A lone methionine sits beside a cluster of isoleucines, with arginines and serines nearby, in the site on this target, an anti-sigma factor antagonist from unclassified Spirochaetota. The binder is a helical minibinder of 66 residues. All structures and binding effects here are model predictions, and experiments might show otherwise.

Target: MNVRTKNIGNITVIYLYGRLDIFEAELAEKDIFDIADKNNSSDIILVLDGLDYLSSSGLRIFISLKRHLENNGCQLFLSNKSNNAVNIFFRIVNIKDMFVIFETEEEALHYLAGAGNIYRAKLPHDEPVLSVNK

Starting binder: SRRRRRAREVLRLLLELFLDFSRSHPGAQKNVEKVKKILRDGEPTEESVEKASKALRDFLYDFLNQ

Structure prediction before any mutation:
């Protein structure tokens, strides 16, 4: 299990690789929340493309992260490119609609840039536009 | 049957999720006991899966709004 991160403007992107099972969940949760707390004013895109396996413990982490971010006025977005194991698990437990899920990191970043543009269009002053990093 | 096997599999996943939450959120314990009873004593049906899924969604709604 490996956790990587990068910042793109005021957005934090977290990448998960390997198996998010009961054995890895505690360490992965600590790493994820340390990143979130270090970037406590950022929306987070959690990229799941690298996961080979997702457990109920992993799903609890995603739910807990969602609440944590919302309590800080931020949002959690998921990116999952046709990962059958993860996508099947979300469908089986019927909680997919509790997350905003994109097929690619680029779509998630485009959505957030569009939301920033909507905010900019309604204000008299121009705000920084989020950078997309491919 | 295949439908009964699928219902049991879903109920086990829901139970695991409630168990994970129950370690730090006592409000999940009543749902742990409810799903355990279905798996031990009852015959899993689509209706029992729908009830447990609704209980999960109600729990998560409350969890997310705290």

Each mutant is made from the running best, initially the starting binder, and a mutation is carried forward only if it improves predicted binding.

## D20A

Q: Binder D20, in helix 1, hydrogen-bonds to target S56 and S57 and rests against S57 and R60. How does D20A compare with the running best in predicted affinity?

A: It outperforms it and becomes the running best. A20 keeps only the contact with target R60, while binder L13 gains a backbone hydrogen bond to target S56. The aspartate's bonds may not repay the cost of stripping water from its charge.

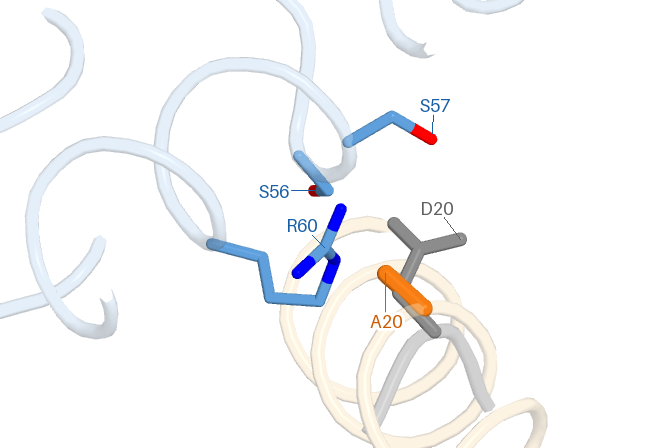
D20A, with the old side chain in gray, the new one in orange, and target S56, S57 and R60 in blue. In every panel, a dashed line is a polar contact in that particular model; the text counts only contacts that most of the models share.

## L60Q

Q: Binder L60, in helix 3, lies against target I63 and M98. How does L60Q fare?

A: Far worse, by prediction. Q60 keeps both neighbors and hydrogen-bonds to the M98 backbone. Binder L56 also reaches target M98, but binder R57 loses its bond to the target's N94 backbone. A polar amide probably suits this greasy patch poorly.

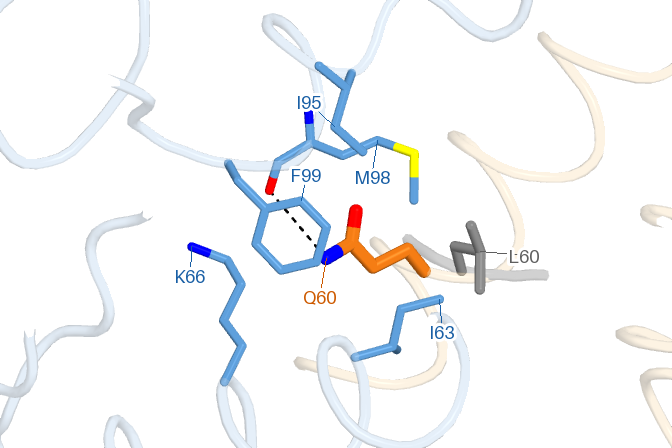
L60Q with target I63, K66, I95, M98 and F99.

## E16K

Q: Binder E16, in helix 1, only grazes target S56. Up, down or flat: where does E16K send predicted binding?

A: Flat. Lysine is just as marginal a contact, which likely explains why reversing the charge matters little.

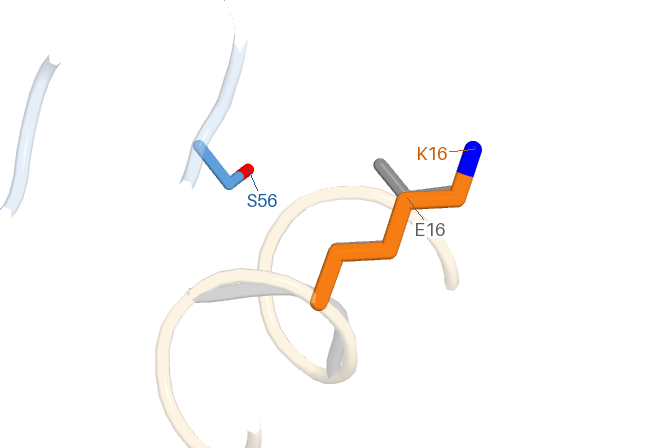
E16K beside target S56.

## F63Y

Q: Binder F63, in helix 3, covers target I63, S64 and R67 and makes a backbone hydrogen bond to R67. Would dropping F63Y mean missing a better binder?

A: No, it is predicted to bind about the same. Tyrosine preserves those contacts and adds a hydrogen bond to target S64, which may merely replace one with water.

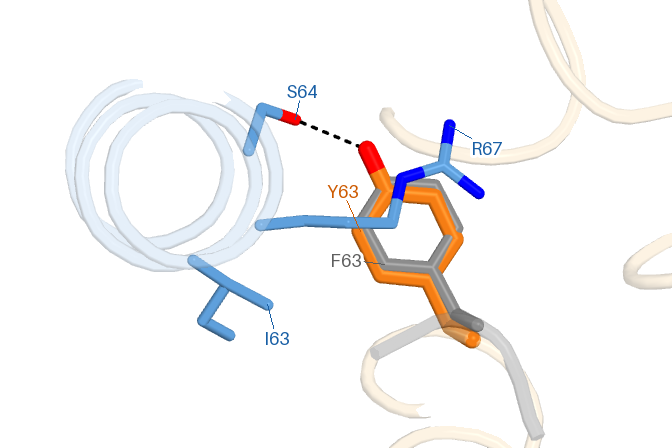
F63Y with target I63, S64 and R67.

## R57V

Q: Binder R57, in helix 3, forms a salt bridge with target D97, hydrogen-bonds to the N94 backbone and leans on M98. With R57V, would the binder hold on more firmly?

A: No, far less firmly in the model. Valine still touches target M98, and binder L60 picks up target I95, but both polar links vanish. They appear to be worth much more than the added packing.

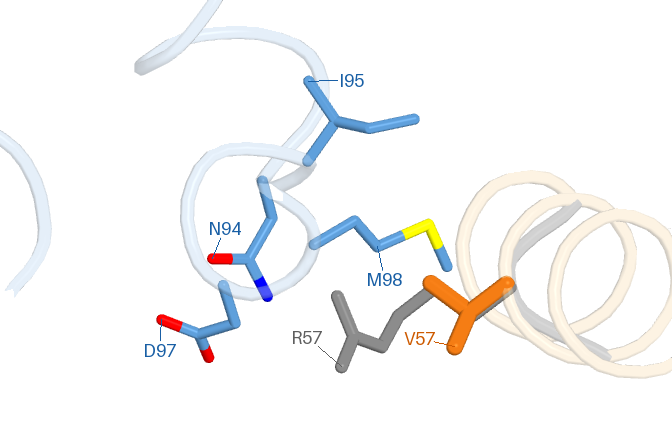
R57V with target N94, I95, D97 and M98.

## R23S

Q: Binder R23, in helix 1, has no lasting contact with the target. What does R23S do to the strength of the complex?

A: Nothing notable is predicted. Serine finds no partner either, so this position seems to contribute little.

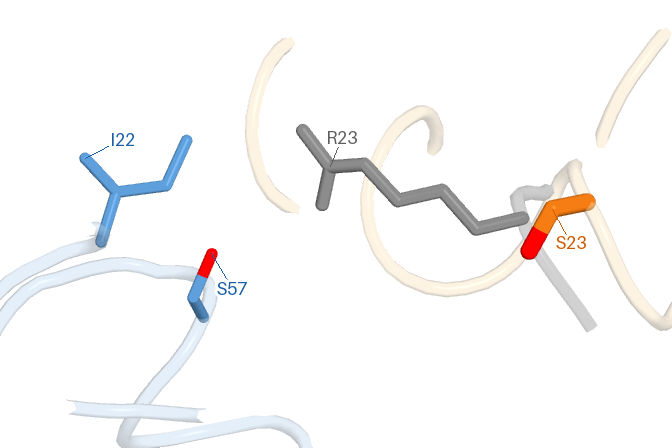
R23S with target I22 and S57.

## V10I

Q: Binder V10, in helix 1, sits against target I92. How does V10I measure up to the running best?

A: Its computed affinity is a close match. Isoleucine meets the same residue, and its extra carbon apparently finds nothing more to cover.

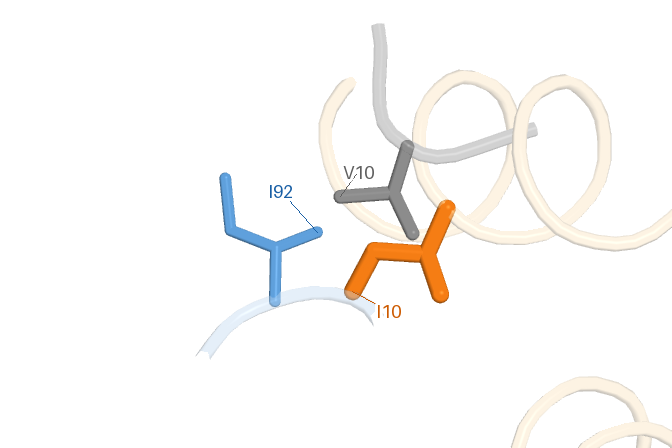
V10I beside target I92.

## H25W

Q: Binder H25, in a loop, hydrogen-bonds to target R67. Briefly, how does H25W fare against the target?

A: About equally, the model says. Tryptophan lies against R67 instead of bonding to it, plausibly trading one modest interaction for another.

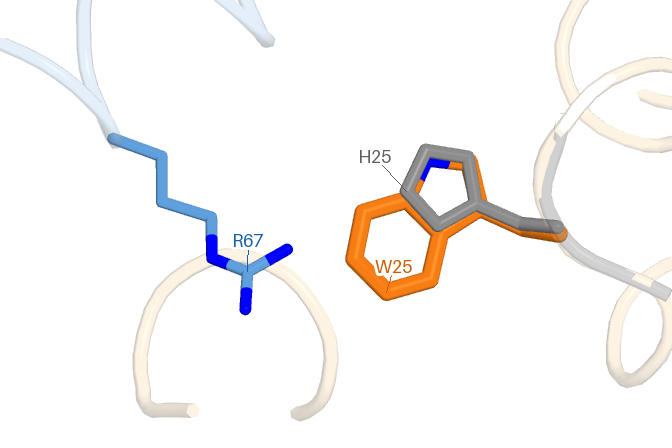
H25W beside target R67.

## L17H

Q: Binder L17, in helix 1, nestles among target S56, L59 and R60. Is binding up, down or flat with L17H?

A: Sharply down, by prediction. The model cannot place this mutant reliably, so its contacts are unknown. A rigid, polar ring may be hard to accommodate in this space.

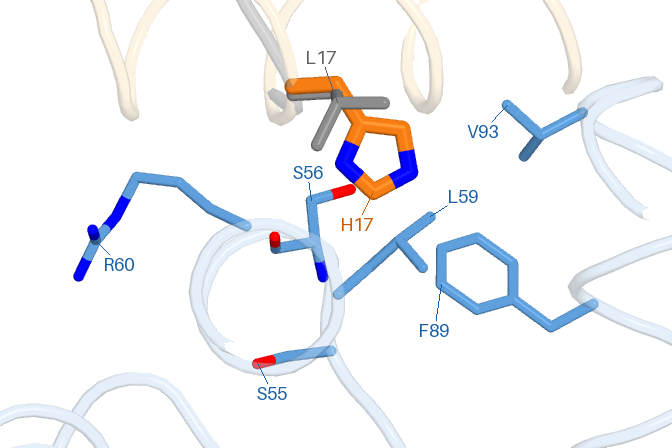
L17H laid onto the earlier design's pose, with target S55, S56, L59, R60, F89 and V93.

## F21Y

Q: Binder F21, in helix 1, presses on target R60 and I63. If I leave out F21Y, do I miss a better binder?

A: No, predicted binding declines steeply. Y21 keeps target R60 but loses I63, and binder F63 slips off target S64. The added hydroxyl probably fits badly and displaces the ring.

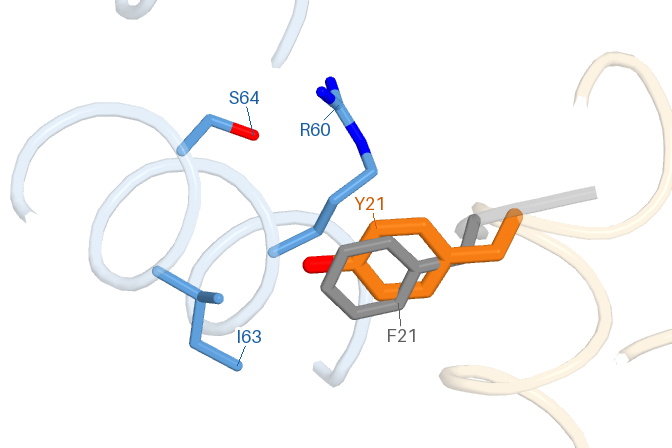
F21Y with target R60, I63 and S64.

## S53F

Q: Binder S53, in helix 3, just brushes target V93 and N94. Would S53F give a firmer hold?

A: No, the expected hold is about as firm as before. Phenylalanine settles on both residues, and binder L13 reaches target V93. However, binder V10 leaves target I92 and binder R57 leaves target M98, so gains and losses may cancel.

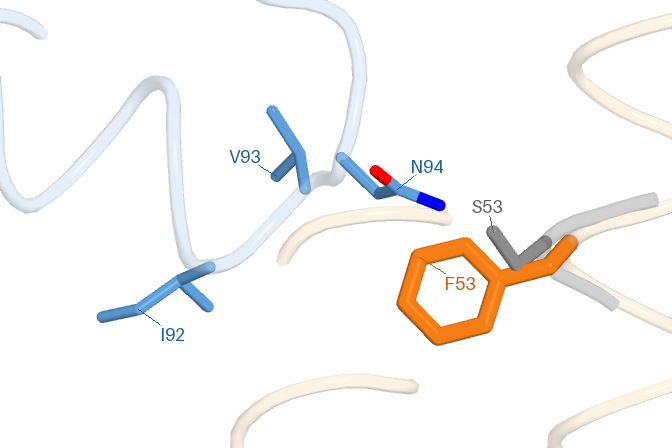
S53F with target I92, V93 and N94.

## E16Y

Q: Binder E16 lies at the fringe of the interface, scarcely meeting target S56. What does E16Y do to the modelled strength of the complex?

A: Nothing notable. Even a large ring only skims S56. Together with E16K, this suggests that the position is too peripheral to matter much.

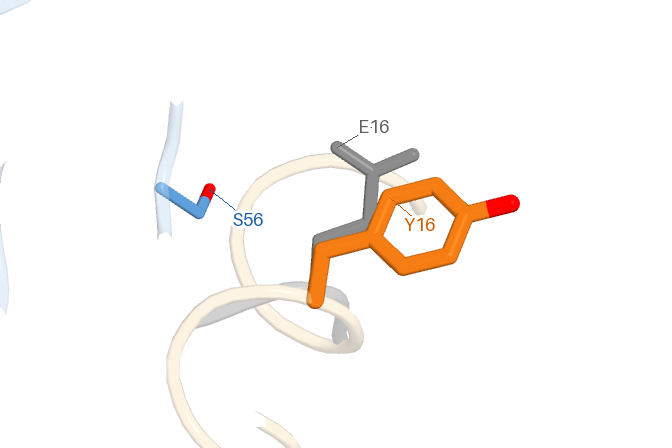
E16Y beside target S56.

## F63L

Q: The ring of binder F63 spans target I63, S64 and R67. How does F63L compare with the running best?

A: It falls far short in predicted affinity. Leucine retains only target R67, including the backbone hydrogen bond. Binder L17 also loses target R60, though binder L13 gains target V93. Since tyrosine is tolerated, a broad, flat ring seems to matter more than greasiness alone.

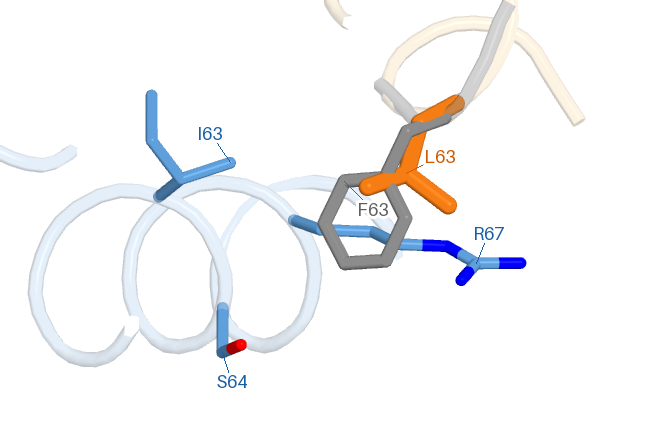
F63L with target I63, S64 and R67.

## L64A

Q: Binder L64, in helix 3, fits against target I63, K66 and R67. How does L64A fare?

A: Much worse, in the prediction. Alanine hardly reaches R67 and misses the others, while binder R57 comes away from target M98. Leucine's length is probably needed to cover the isoleucine and the hydrocarbon stems of the two basic residues.

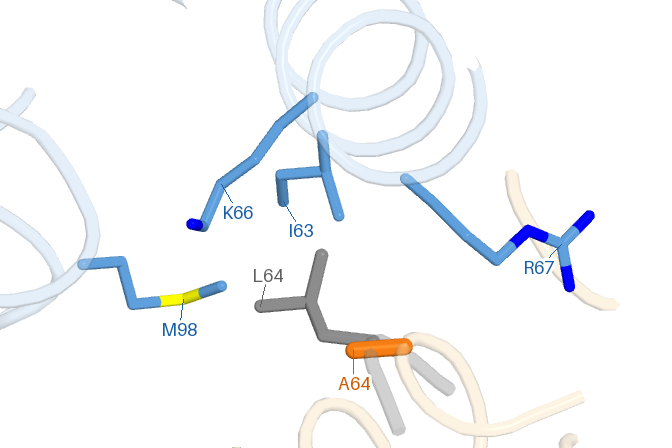
L64A with target I63, K66, R67 and M98.

## L17A

Q: Binder L17 contacts target S56, L59 and R60 from helix 1. Up, down or flat for L17A?

A: Predicted binding is flat. The leucine's packing goes, and binder L13 loses target F89, but backbone hydrogen bonds appear from binder A17 to target S56 and from binder A20 to target R60. A small residue may let the helix settle closer, suggesting that histidine's trouble is poor fit more than lost leucine contacts.

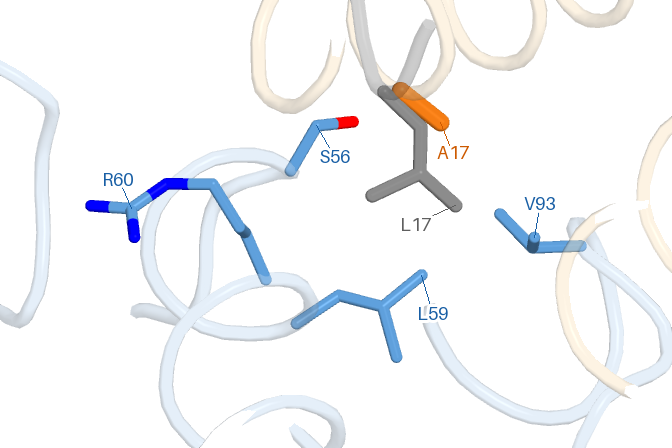
L17A with target S56, L59, R60 and V93.

## S24I

Q: Binder S24, at the end of helix 1, makes no consistent contact with the target. Would skipping S24I mean missing a better binder?

A: Yes, it is predicted to bind better, and D20A/S24I becomes the running best. I24 reaches target R60, likely covering the nonpolar part of its side chain. Binder L17 gives up that arginine, and binder L13 gains target I92 while losing its backbone bond to target S56.

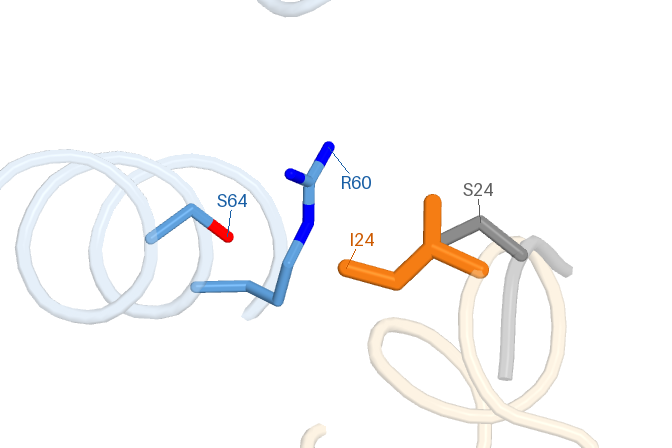
S24I with target R60 and S64.

## F63D

Q: Binder F63 still lies across target I63, S64 and R67. Would the binder grip more firmly with F63D?

A: No, the computed grip is far weaker. Aspartate makes no stable contact. Binder R57 loses its links to target N94 and D97, and binder L14 loses target V93, although binder L17 regains target R60. Replacing the ring with a short, charged group seems to unsettle the wider interface, despite the arginine nearby.

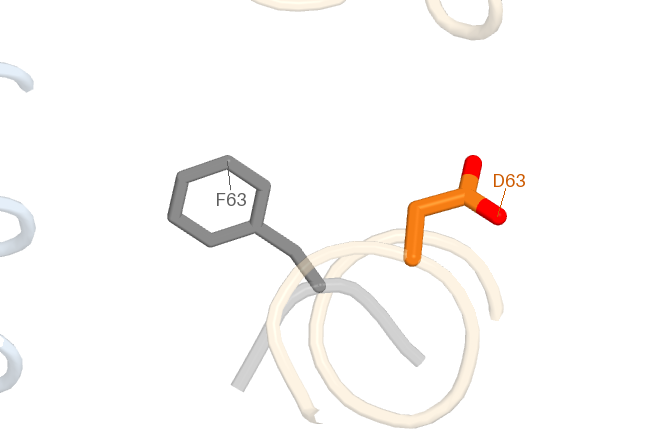
F63D, with the old binder laid onto the new pose and no target residue close enough to be drawn.

## F63V

Q: Binder F63 combines packing against target I63, S64 and R67 with a backbone hydrogen bond to R67. What does F63V do to the complex?

A: It is predicted to weaken it greatly. Only the backbone bond survives. Valine is presumably too short to span this surface, consistent with a need for an aromatic ring.

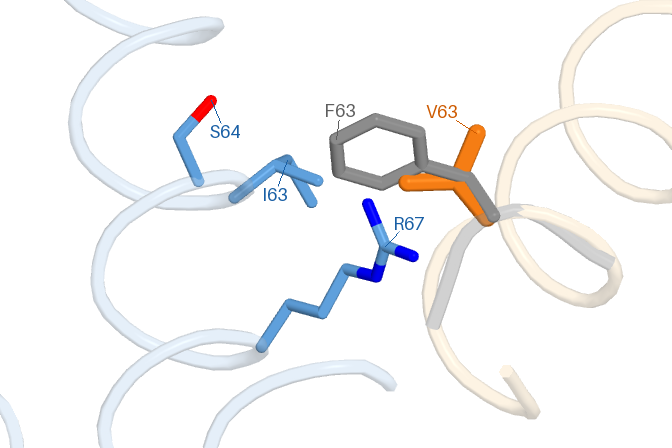
F63V with target I63, S64 and R67.

## F21E

Q: Binder F21 bridges target R60 and I63 from helix 1. How does F21E compare with the running best in expected affinity?

A: It falls far short. No reliable bound arrangement emerges, so contacts cannot explain the loss. Taken with F21Y, it suggests that this spot rejects polar groups, even an acid that could pair with target R60.

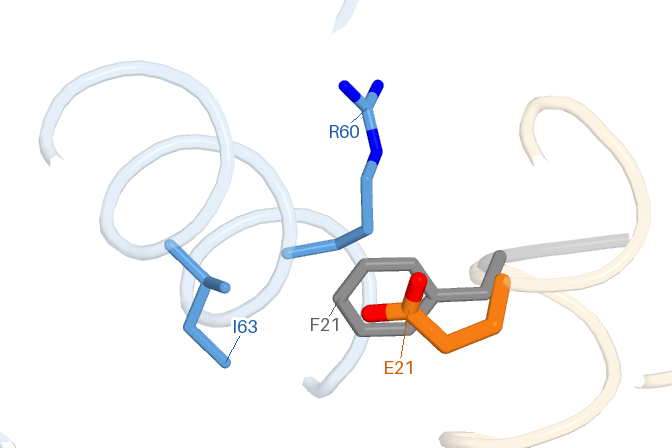
F21E laid onto the earlier design's pose, with target R60 and I63.

## What this target wants

The overall best design is D20A/S24I, which has a confidently modelled interface and is predicted to bind better than the start.

Final binder: SRRRRRAREVLRLLLELFLAFSRIHPGAQKNVEKVKKILRDGEPTEESVEKASKALRDFLYDFLNQ

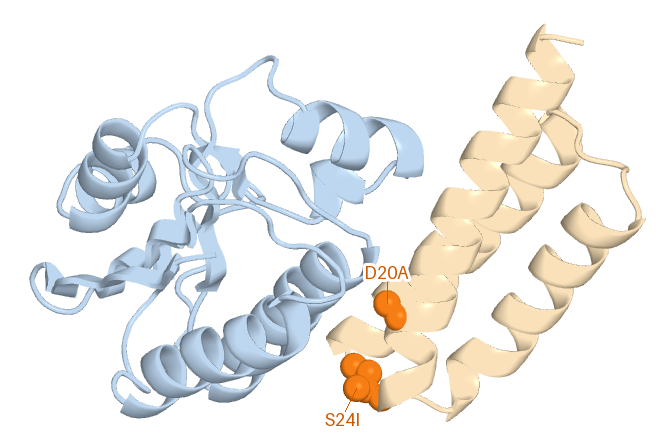
The whole final complex, with the target in pale blue, the binder in pale orange and the D20A/S24I side chains as orange spheres.

The predictions favor a nonpolar cluster of binder F21, L60, F63 and L64 around target I63. On the binder, position 63 needs an aromatic ring, either phenylalanine or tyrosine, whereas position 21 prefers phenylalanine and does not accept even an added hydroxyl. Leucine suits positions 60 and 64. Beside this cluster, binder R57 supplies a polar anchor to target D97 and the N94 backbone.

Near target R60, the predictions favor alanine at binder position 20 and isoleucine at 24. Binder position 17 accepts leucine or alanine, and the mutations tried at 10, 16, 23, 25 and 53 make little difference. The binder changes to avoid, by these predictions, are histidine at 17, polar groups at 21 or 60, a nonaromatic residue at 63, trimming 64 to alanine, and giving up the salt bridge and hydrogen bond at 57.